The binder covers a patch of strands and loops on its target, a glycosyl hydrolase family 32 N-terminal domain-containing protein, where exposed nonpolar side chains lie beside polar and charged loop residues. It is an 84-residue minibinder that meets this surface mainly through two helices. Nothing here was measured: all structures and effects on binding are computed predictions.

Target sequence: MESLKQFGILPLFDPGEGTTVIEPPGAGAGYWVGGCSANFGPEGGMVHLYYRTLKPISEGRGGLCSVVRSADGVNFEWQGEVLPPGDSWDSKLTRADTMAYVPPGFTVLYGGRSGIEETYEDRTGIVVSFDLKTFQKLTPHKPALQSVRATGSLRYSDIVVLDDSYVFYYECVRADGAHEIRMNHVPKNNCEHSGVRSARQASQ

Starting binder sequence: SKIQEADEDDIKDALATFKFLAKGYNPRMKKGDKKSAKLVLNRMKETAANLRRKYGPKFRVEFKMEDGKLVVIVKYGKRKFILR

A model of the two together, with the target as the first chain:
Amino acid sequence: MESLKQFGILPLFDPGEGTTVIEPPGAGAGYWVGGCSANFGPEGGMVHLYYRTLKPISEGRGGLCSVVRSADGVNFEWQGEVLPPGDSWDSKLTRADTMAYVPPGFTVLYGGRSGIEETYEDRTGIVVSFDLKTFQKLTPHKPALQSVRATGSLRYSDIVVLDDSYVFYYECVRADGAHEIRMNHVPKNNCEHSGVRSARQASQ
Amino acid sequence: SKIQEADEDDIKDALATFKFLAKGYNPRMKKGDKKSAKLVLNRMKETAANLRRKYGPKFRVEFKMEDGKLVVIVKYGKRKFILR
Repeated sequence: MESLKQFGILPLFDPGEGTTVIEPPGAGAGYWVGGCSANFGPEGGMVHLYYRTLKPISEGRGGLCSVVRSADGVNFEWQGEVLPPGDSWDSKLTRADTMAYVPPGFTVLYGGRSGIEETYEDRTGIVVSFDLKTFQKLTPHKPALQSVRATGSLRYSDIVVLDDSYVFYYECVRADGAHEIRMNHVPKNNCEHSGVRSARQASQ
Repeated sequence: SKIQEADEDDIKDALATFKFLAKGYNPRMKKGDKKSAKLVLNRMKETAANLRRKYGPKFRVEFKMEDGKLVVIVKYGKRKFILR
């Protein structure tokens, strides 16, 4: 009746019973797919899986960030590259910190840096998509989020979507160079009454 | 809490963002999916409110319908940008 794999709230699994769902780009050490994050979306039963693809450093290492989608959790359809390096602040590294469904689309908070001296001191960008085929960085020229202190580091952001608000958690550098976890609680705006107006409907 | 001055890159990023989000609205309305279209519009309004908080009252965004299509008007001080 009850599975031996249920211990309280979270059952364990046997890795020997696992199913391969994404293959590496090649055989041998250094070929890699990983860093994954999985979430359901609003399409009922669709699993969205983010992952990175790497190869040996001698072959350029890689770092392609992908999103794939599945109705059965095993067979995935490629949806797109989400985090190509940019021309400035995120030119050397991009890495998804979270992928969240925020209806009617998807939001990725990601870390980026432009050089090795910014190692561990990434700043945060935002990518959005309606269909997981076309992806848009919201601030390709500057980080969307950064600390106002010290190095500016703000990374490993995550988002909790509530009925009427968003809660963000993130790592952020302090004035003394230490890194802490911060939170912002952001209400969702109904902007019809907040000063955003149709030009044809605006009154004096 | 500090109002920031937007530079040319900040303005270009805002315009690109609204242009991209507007591309989500019109197809949904054409298909009759009014609930999903409203969610897109609400996202655009949230984005506008966030940018207005960041850049202050001289940043304004207006949404209107012209010939059944959403038009986004972005203003920054005396500058005006119309996105179709």

In the starting model, binder residues D7, D9, D10 and D13 form an acidic cluster around target H141 and K142. Further along helix 1, T17 hydrogen-bonds to the backbone of target L138, while F20 and L21 rest against target F130. On helix 2, L39, V40 and R43 meet the target's V102–P104 segment, and K38, K45 and E46 reach its C-terminal region. Each variant is made from the running best, initially this design, and compared with it.

The first variant carries K45→M, replacing a helix 2 lysine that lies against target E192 and forms a salt bridge with it. In the prediction, K45→M seems roughly neutral for binding, and the starting design is kept. The binder shifts, and methionine only grazes target C191 and R197. The salt bridge probably contributes little, as is common for ion pairs exposed to water.

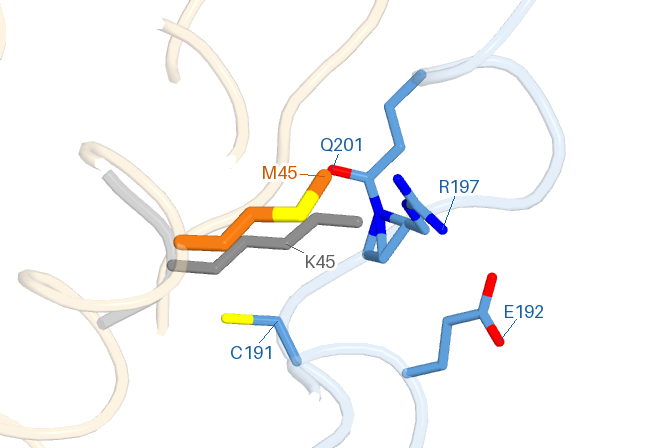
Binder change K45→M with target C191, E192, R197 and Q201; in the close-ups, the old side chain is gray, the new one orange and target residues blue. The close-ups each come from a single predicted structure, whose polar contacts are dashed; the description keeps to bonds found in a majority of the models.

D9→F + L39→F places an aromatic ring on each helix, where D9 contacts target H141 and L39 contacts target P104. This variant is predicted to be a far worse binder than the running best and is set aside. It has no reliably modelled position on the target, so its contacts cannot be read. Loss of charge in the acidic cluster and added bulk beside the proline are both plausible causes, which this pair cannot separate.

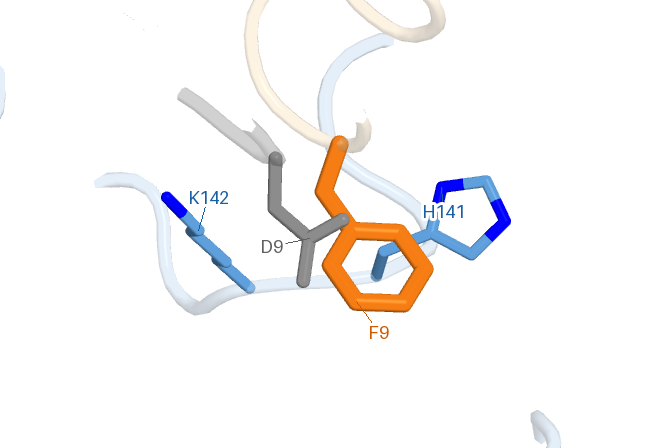
Binder change D9→F, shown with target H141 and K142.

D9→L + K38→L replaces the same aspartate beside target H141, together with a helix 2 lysine that pairs with target E192. Given these changes, the binder is expected to bind far worse, and neither is retained. Again, no dependable arrangement of the complex emerges. Both changes put a nonpolar group where a charge faced polar target residues, which may explain the loss, although the share of each is unknown.

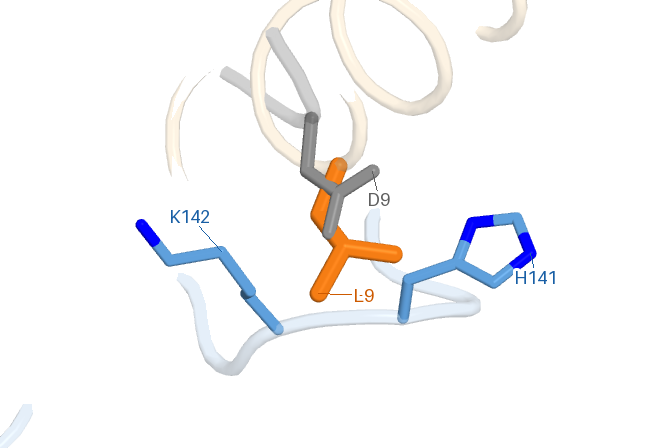
Binder change D9→L, shown with target H141 and K142.

In A16→V + E46→N, the helix 1 alanine has no persistent target contact, whereas the helix 2 glutamate hydrogen-bonds to target Y166 and touches N189. Predicted affinity shows a large improvement, and this variant becomes the running best. V16 sits against target Q136, L138 and P140, and N46 hydrogen-bonds to the backbone of target K188. The binder also repositions: its D9 and K12 gain contacts with target K142 and H141, respectively, and its D13 leaves target P140 and gains a hydrogen bond to the K142 backbone. Binder R43 loses its hydrogen bonds to the backbone of target V102 and P103. Valine plausibly fills space that alanine left open, but the gain belongs to the pair and cannot be assigned to either change.

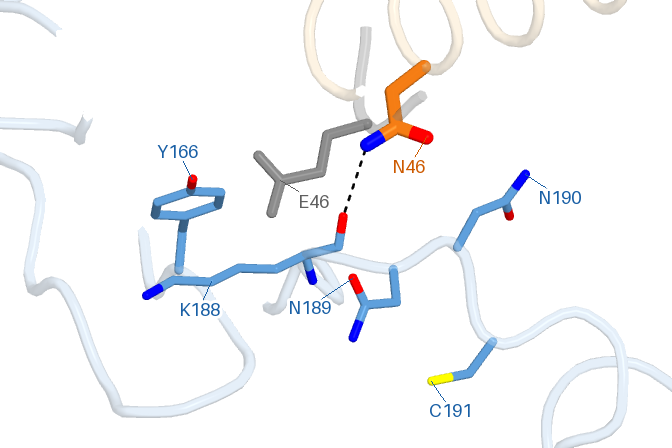
Binder change E46→N, shown with target Y166, K188, N189, N190 and C191.

F20→K + R28→D alters two helix 1 residues. In the running best, F20 lies across target V128, F130, Q136 and L138, while R28 touches target F130 and hydrogen-bonds to the backbone of P104. The changes are predicted to leave the binder binding much less tightly, and they are dropped. The variant cannot be placed on the target with confidence. A likely reason is that both bring charge to a largely nonpolar patch, where shedding water is costly, while removing the ring and the long side chain that covered it.

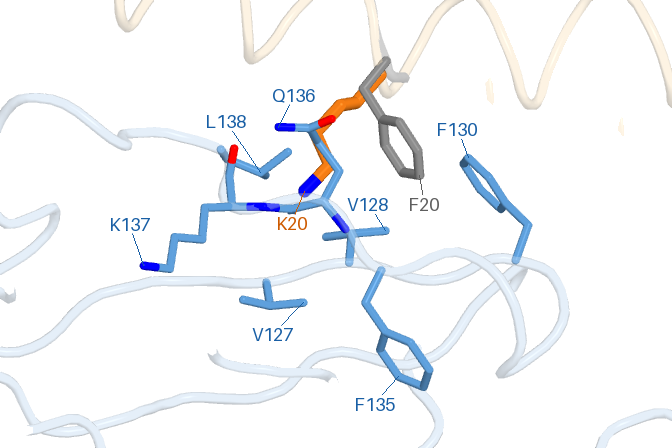
Binder change F20→K, with the variant superimposed on the earlier design's pose, shown with target residues including V128, F130, Q136 and L138.

S1→Q lengthens the binder's N-terminal residue, which only brushes target Q204. Following this change, the target is expected to be bound about as well as by the running best, which stays in place. Q1 has no lasting contact, although the binder shifts and its R52 meets target G195. Chain ends are often mobile, which may be why this position matters little.

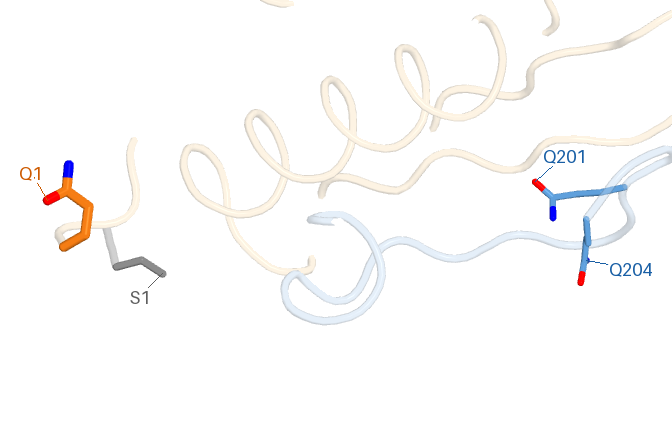
Binder change S1→Q, shown with target Q201 and Q204.

R28→F exchanges the arginine that touches target F130 and hydrogen-bonds to the P104 backbone for an aromatic residue. As modelled, R28→F seems to help binding, and it is carried forward. F28 rests against both P104 and F130, and a shift in pose brings binder S36 against P104 as well. Nonpolar contact with the proline and phenylalanine rings appears to be worth more here than the lost hydrogen bond. That reading also fits the poor result of the variant containing D28.

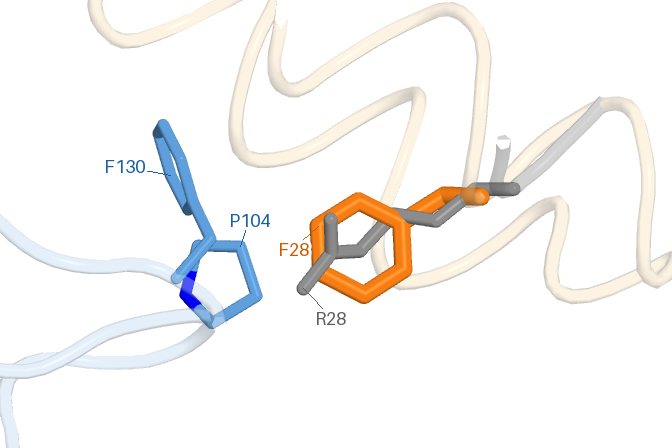
Binder change R28→F, shown with target P104 and F130.

V16→I adds one carbon to the side chain that meets target Q136, L138 and P140. The variant is computed to be about as good a binder as the running best, so valine stays. Isoleucine touches the same target residues, suggesting that the site accommodates the extra carbon but that valine already supplies the useful contact.

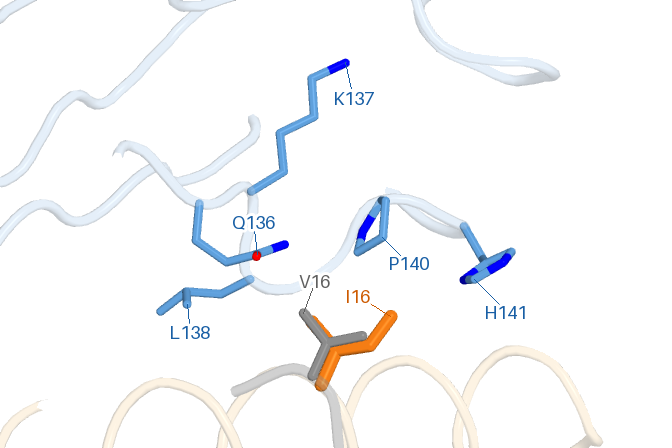
Binder change V16→I, shown with target Q136, K137, L138, P140 and H141.

D9→L, now on its own, replaces the aspartate lying against target H141 and K142. With this change, the binder is predicted to bind worse, and D9 is kept. Leucine still touches both residues, but binder D7 loses its salt bridge to target K142, binder V16 loses contact with target L138, and binder K54 comes close to the like-charged K142. Aspartate probably helps to balance the positive charge in this region, which leucine cannot do. The same effect may have contributed to the losses in both earlier pairs that removed D9.

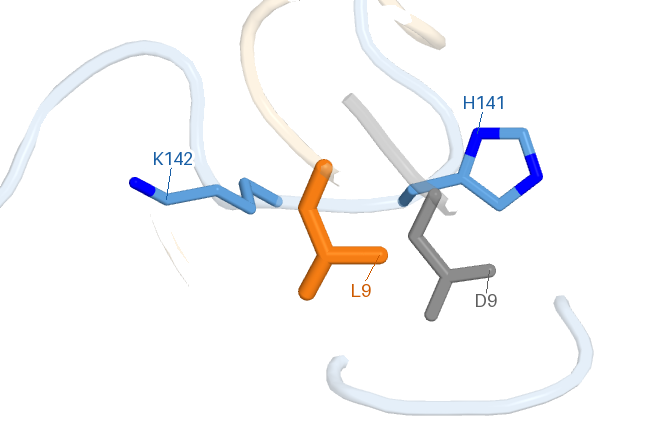
Binder change D9→L, shown with target H141 and K142.

L21→Y + P27→K changes a helix 1 leucine that contacts target F130 and a proline in the same helix with no regular target partner. Computed affinity improves over the running best, and both changes are carried forward. Y21 keeps the F130 contact and also reaches target L138, while K27 forms a salt bridge with target D131. Broader coverage of the nonpolar patch, the new ion pair and removal of a proline from a helix could each help, but neither change is tested alone.

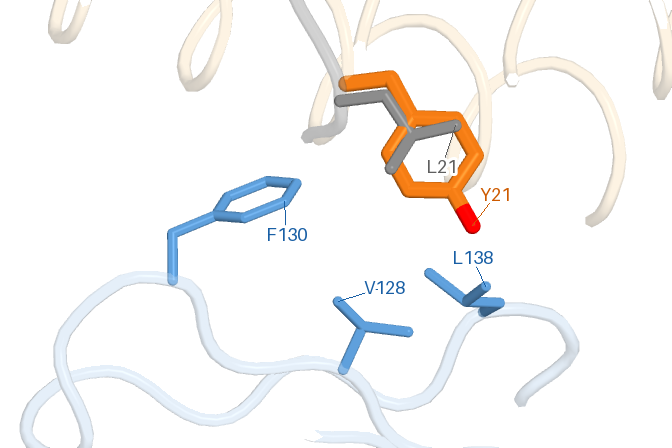
Binder change L21→Y, shown with target V128, F130 and L138.

L39→M + A49→W falls on helix 2, where L39 lies against target P103 and P104 and A49 makes no consistent contact. The pair is expected to leave the binder binding about as tightly as before, and it is not adopted. M39 preserves the proline contacts, and W49 reaches target N190. Methionine seems an adequate substitute for leucine, and a large ring against a polar loop residue may add little, although opposing effects could also cancel.

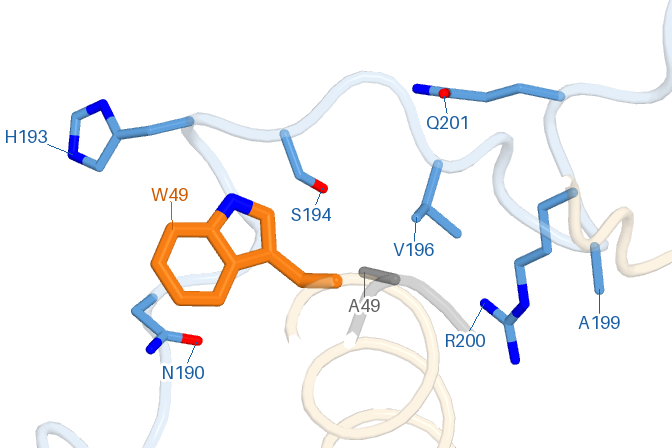
Binder change A49→W, shown with target N190, H193, S194, V196, A199, R200 and Q201.

V16→S puts a small polar residue where valine contacts target Q136, L138 and P140. Following this change, the target is predicted to be bound less well than by the running best, so valine is retained. Serine hydrogen-bonds to Q136 but gives up valine's packing. Taken with the isoleucine result, this suggests that position 16 needs nonpolar bulk, for which a hydrogen bond does not compensate.

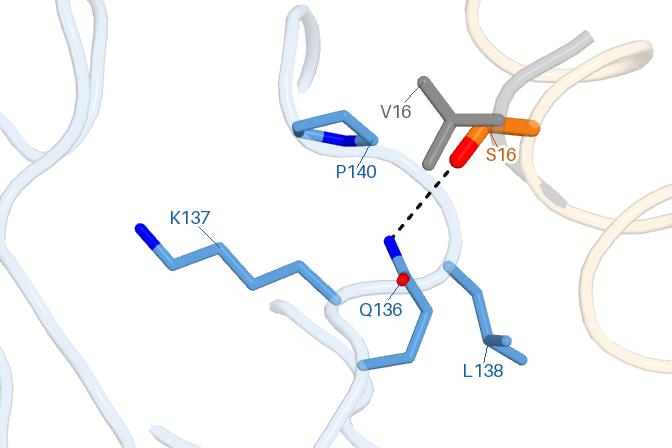
Binder change V16→S, shown with target Q136, K137, L138 and P140.

N50→F replaces a helix 2 asparagine that has no sustained contact with the target. The change appears about neutral for predicted binding and is not kept. Phenylalanine finds no stable partner either, so its added nonpolar surface presumably goes unused.

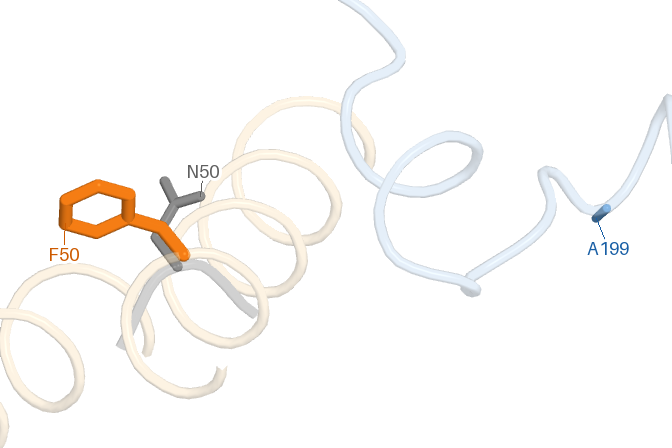
Binder change N50→F, shown with target A199.

K27→H + K45→D alters the lysine paired with target D131 and a helix 2 lysine that, in the running best, no longer holds a target contact. The variant is modelled as a binder of about the same strength, and the running best stands. H27 only skims target F130 and D131, while D45 touches target C191 and hydrogen-bonds to the backbone of A199. Target L138 gains contact with binder F20 but loses packing against V16 and T17, and binder S36 parts from target P104. Either the K27 salt bridge is dispensable or the new contacts offset its loss; the contacts do not settle which.

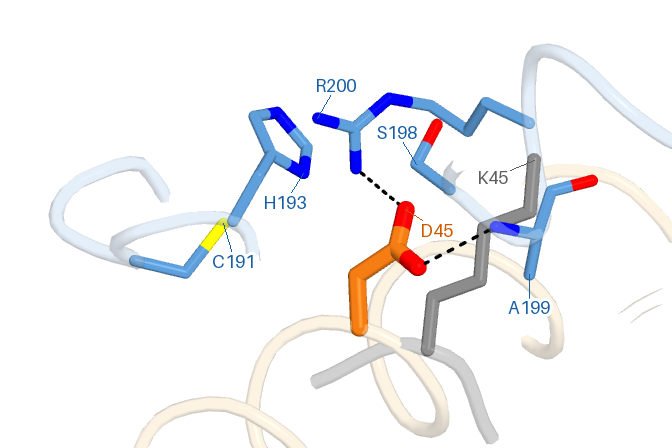
Binder change K45→D, shown with target C191, H193, S198, A199 and R200.

D13→S shortens a helix 1 residue that lies against target T139 and H141 and hydrogen-bonds to the H141 side chain and the backbone of H141 and K142. Given serine here, the binder is expected to bind worse, and D13 is kept. S13 retains only the T139 contact. The pose shifts, with binder V16 losing target L138 and P140 and binder Y21 losing L138. The carboxylate probably anchors the helix to this loop and thereby holds the neighbouring nonpolar residues in register.

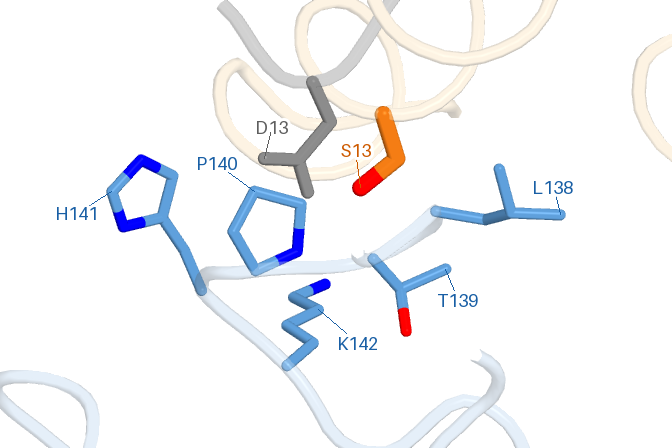
Binder change D13→S, shown with target L138, T139, P140, H141 and K142.

The best design overall carries A16→V + L21→Y + P27→K + R28→F + E46→N. It is predicted to bind far better than the starting design, and its interface is modelled with confidence.

Final binder sequence: SKIQEADEDDIKDALVTFKFYAKGYNKFMKKGDKKSAKLVLNRMKNTAANLRRKYGPKFRVEFKMEDGKLVVIVKYGKRKFILR

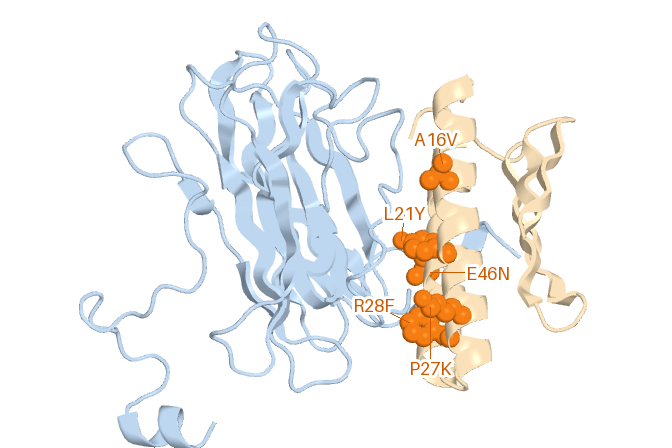
The whole final complex, with the target in pale blue, the binder in pale orange and the side chains that differ from the start as orange spheres.

The predictions favor a binder whose first helix matches two adjoining surfaces. At the target's T139–K142 loop, they favor acidic side chains: binder D7 and D10 form salt bridges with K142, D9 lies against H141 and K142, and D13 hydrogen-bonds to the loop. Leucine at position 9 and serine at position 13 each weaken predicted binding, so both aspartates are best preserved.

Over target P104, V128, F130, L138 and P140, the predictions favor nonpolar coverage, with valine or isoleucine at binder position 16 and aromatic rings at 20, 21 and 28, alongside the hydrogen bond from binder T17 to the L138 backbone. Single changes support the preferences at 16 and 28, whereas those at 20 and 21 rest on paired changes. A small polar residue at 16 and charges at 20 or 28 are best avoided. At the edge of this patch, binder K27 and K31 pair with target D131 and E43, though neither is shown to be essential.

On helix 2 of the final model, S36, L39 and V40 cover target P104, and R43 again hydrogen-bonds to the backbone of target V102 and P103. Leucine or methionine appears to suit position 39. Variants that add bulk at binder positions 1, 49 or 50, or alter position 45, bring no predicted gain. What the predictions favor most is an intact acidic anchor beside a well-covered nonpolar patch.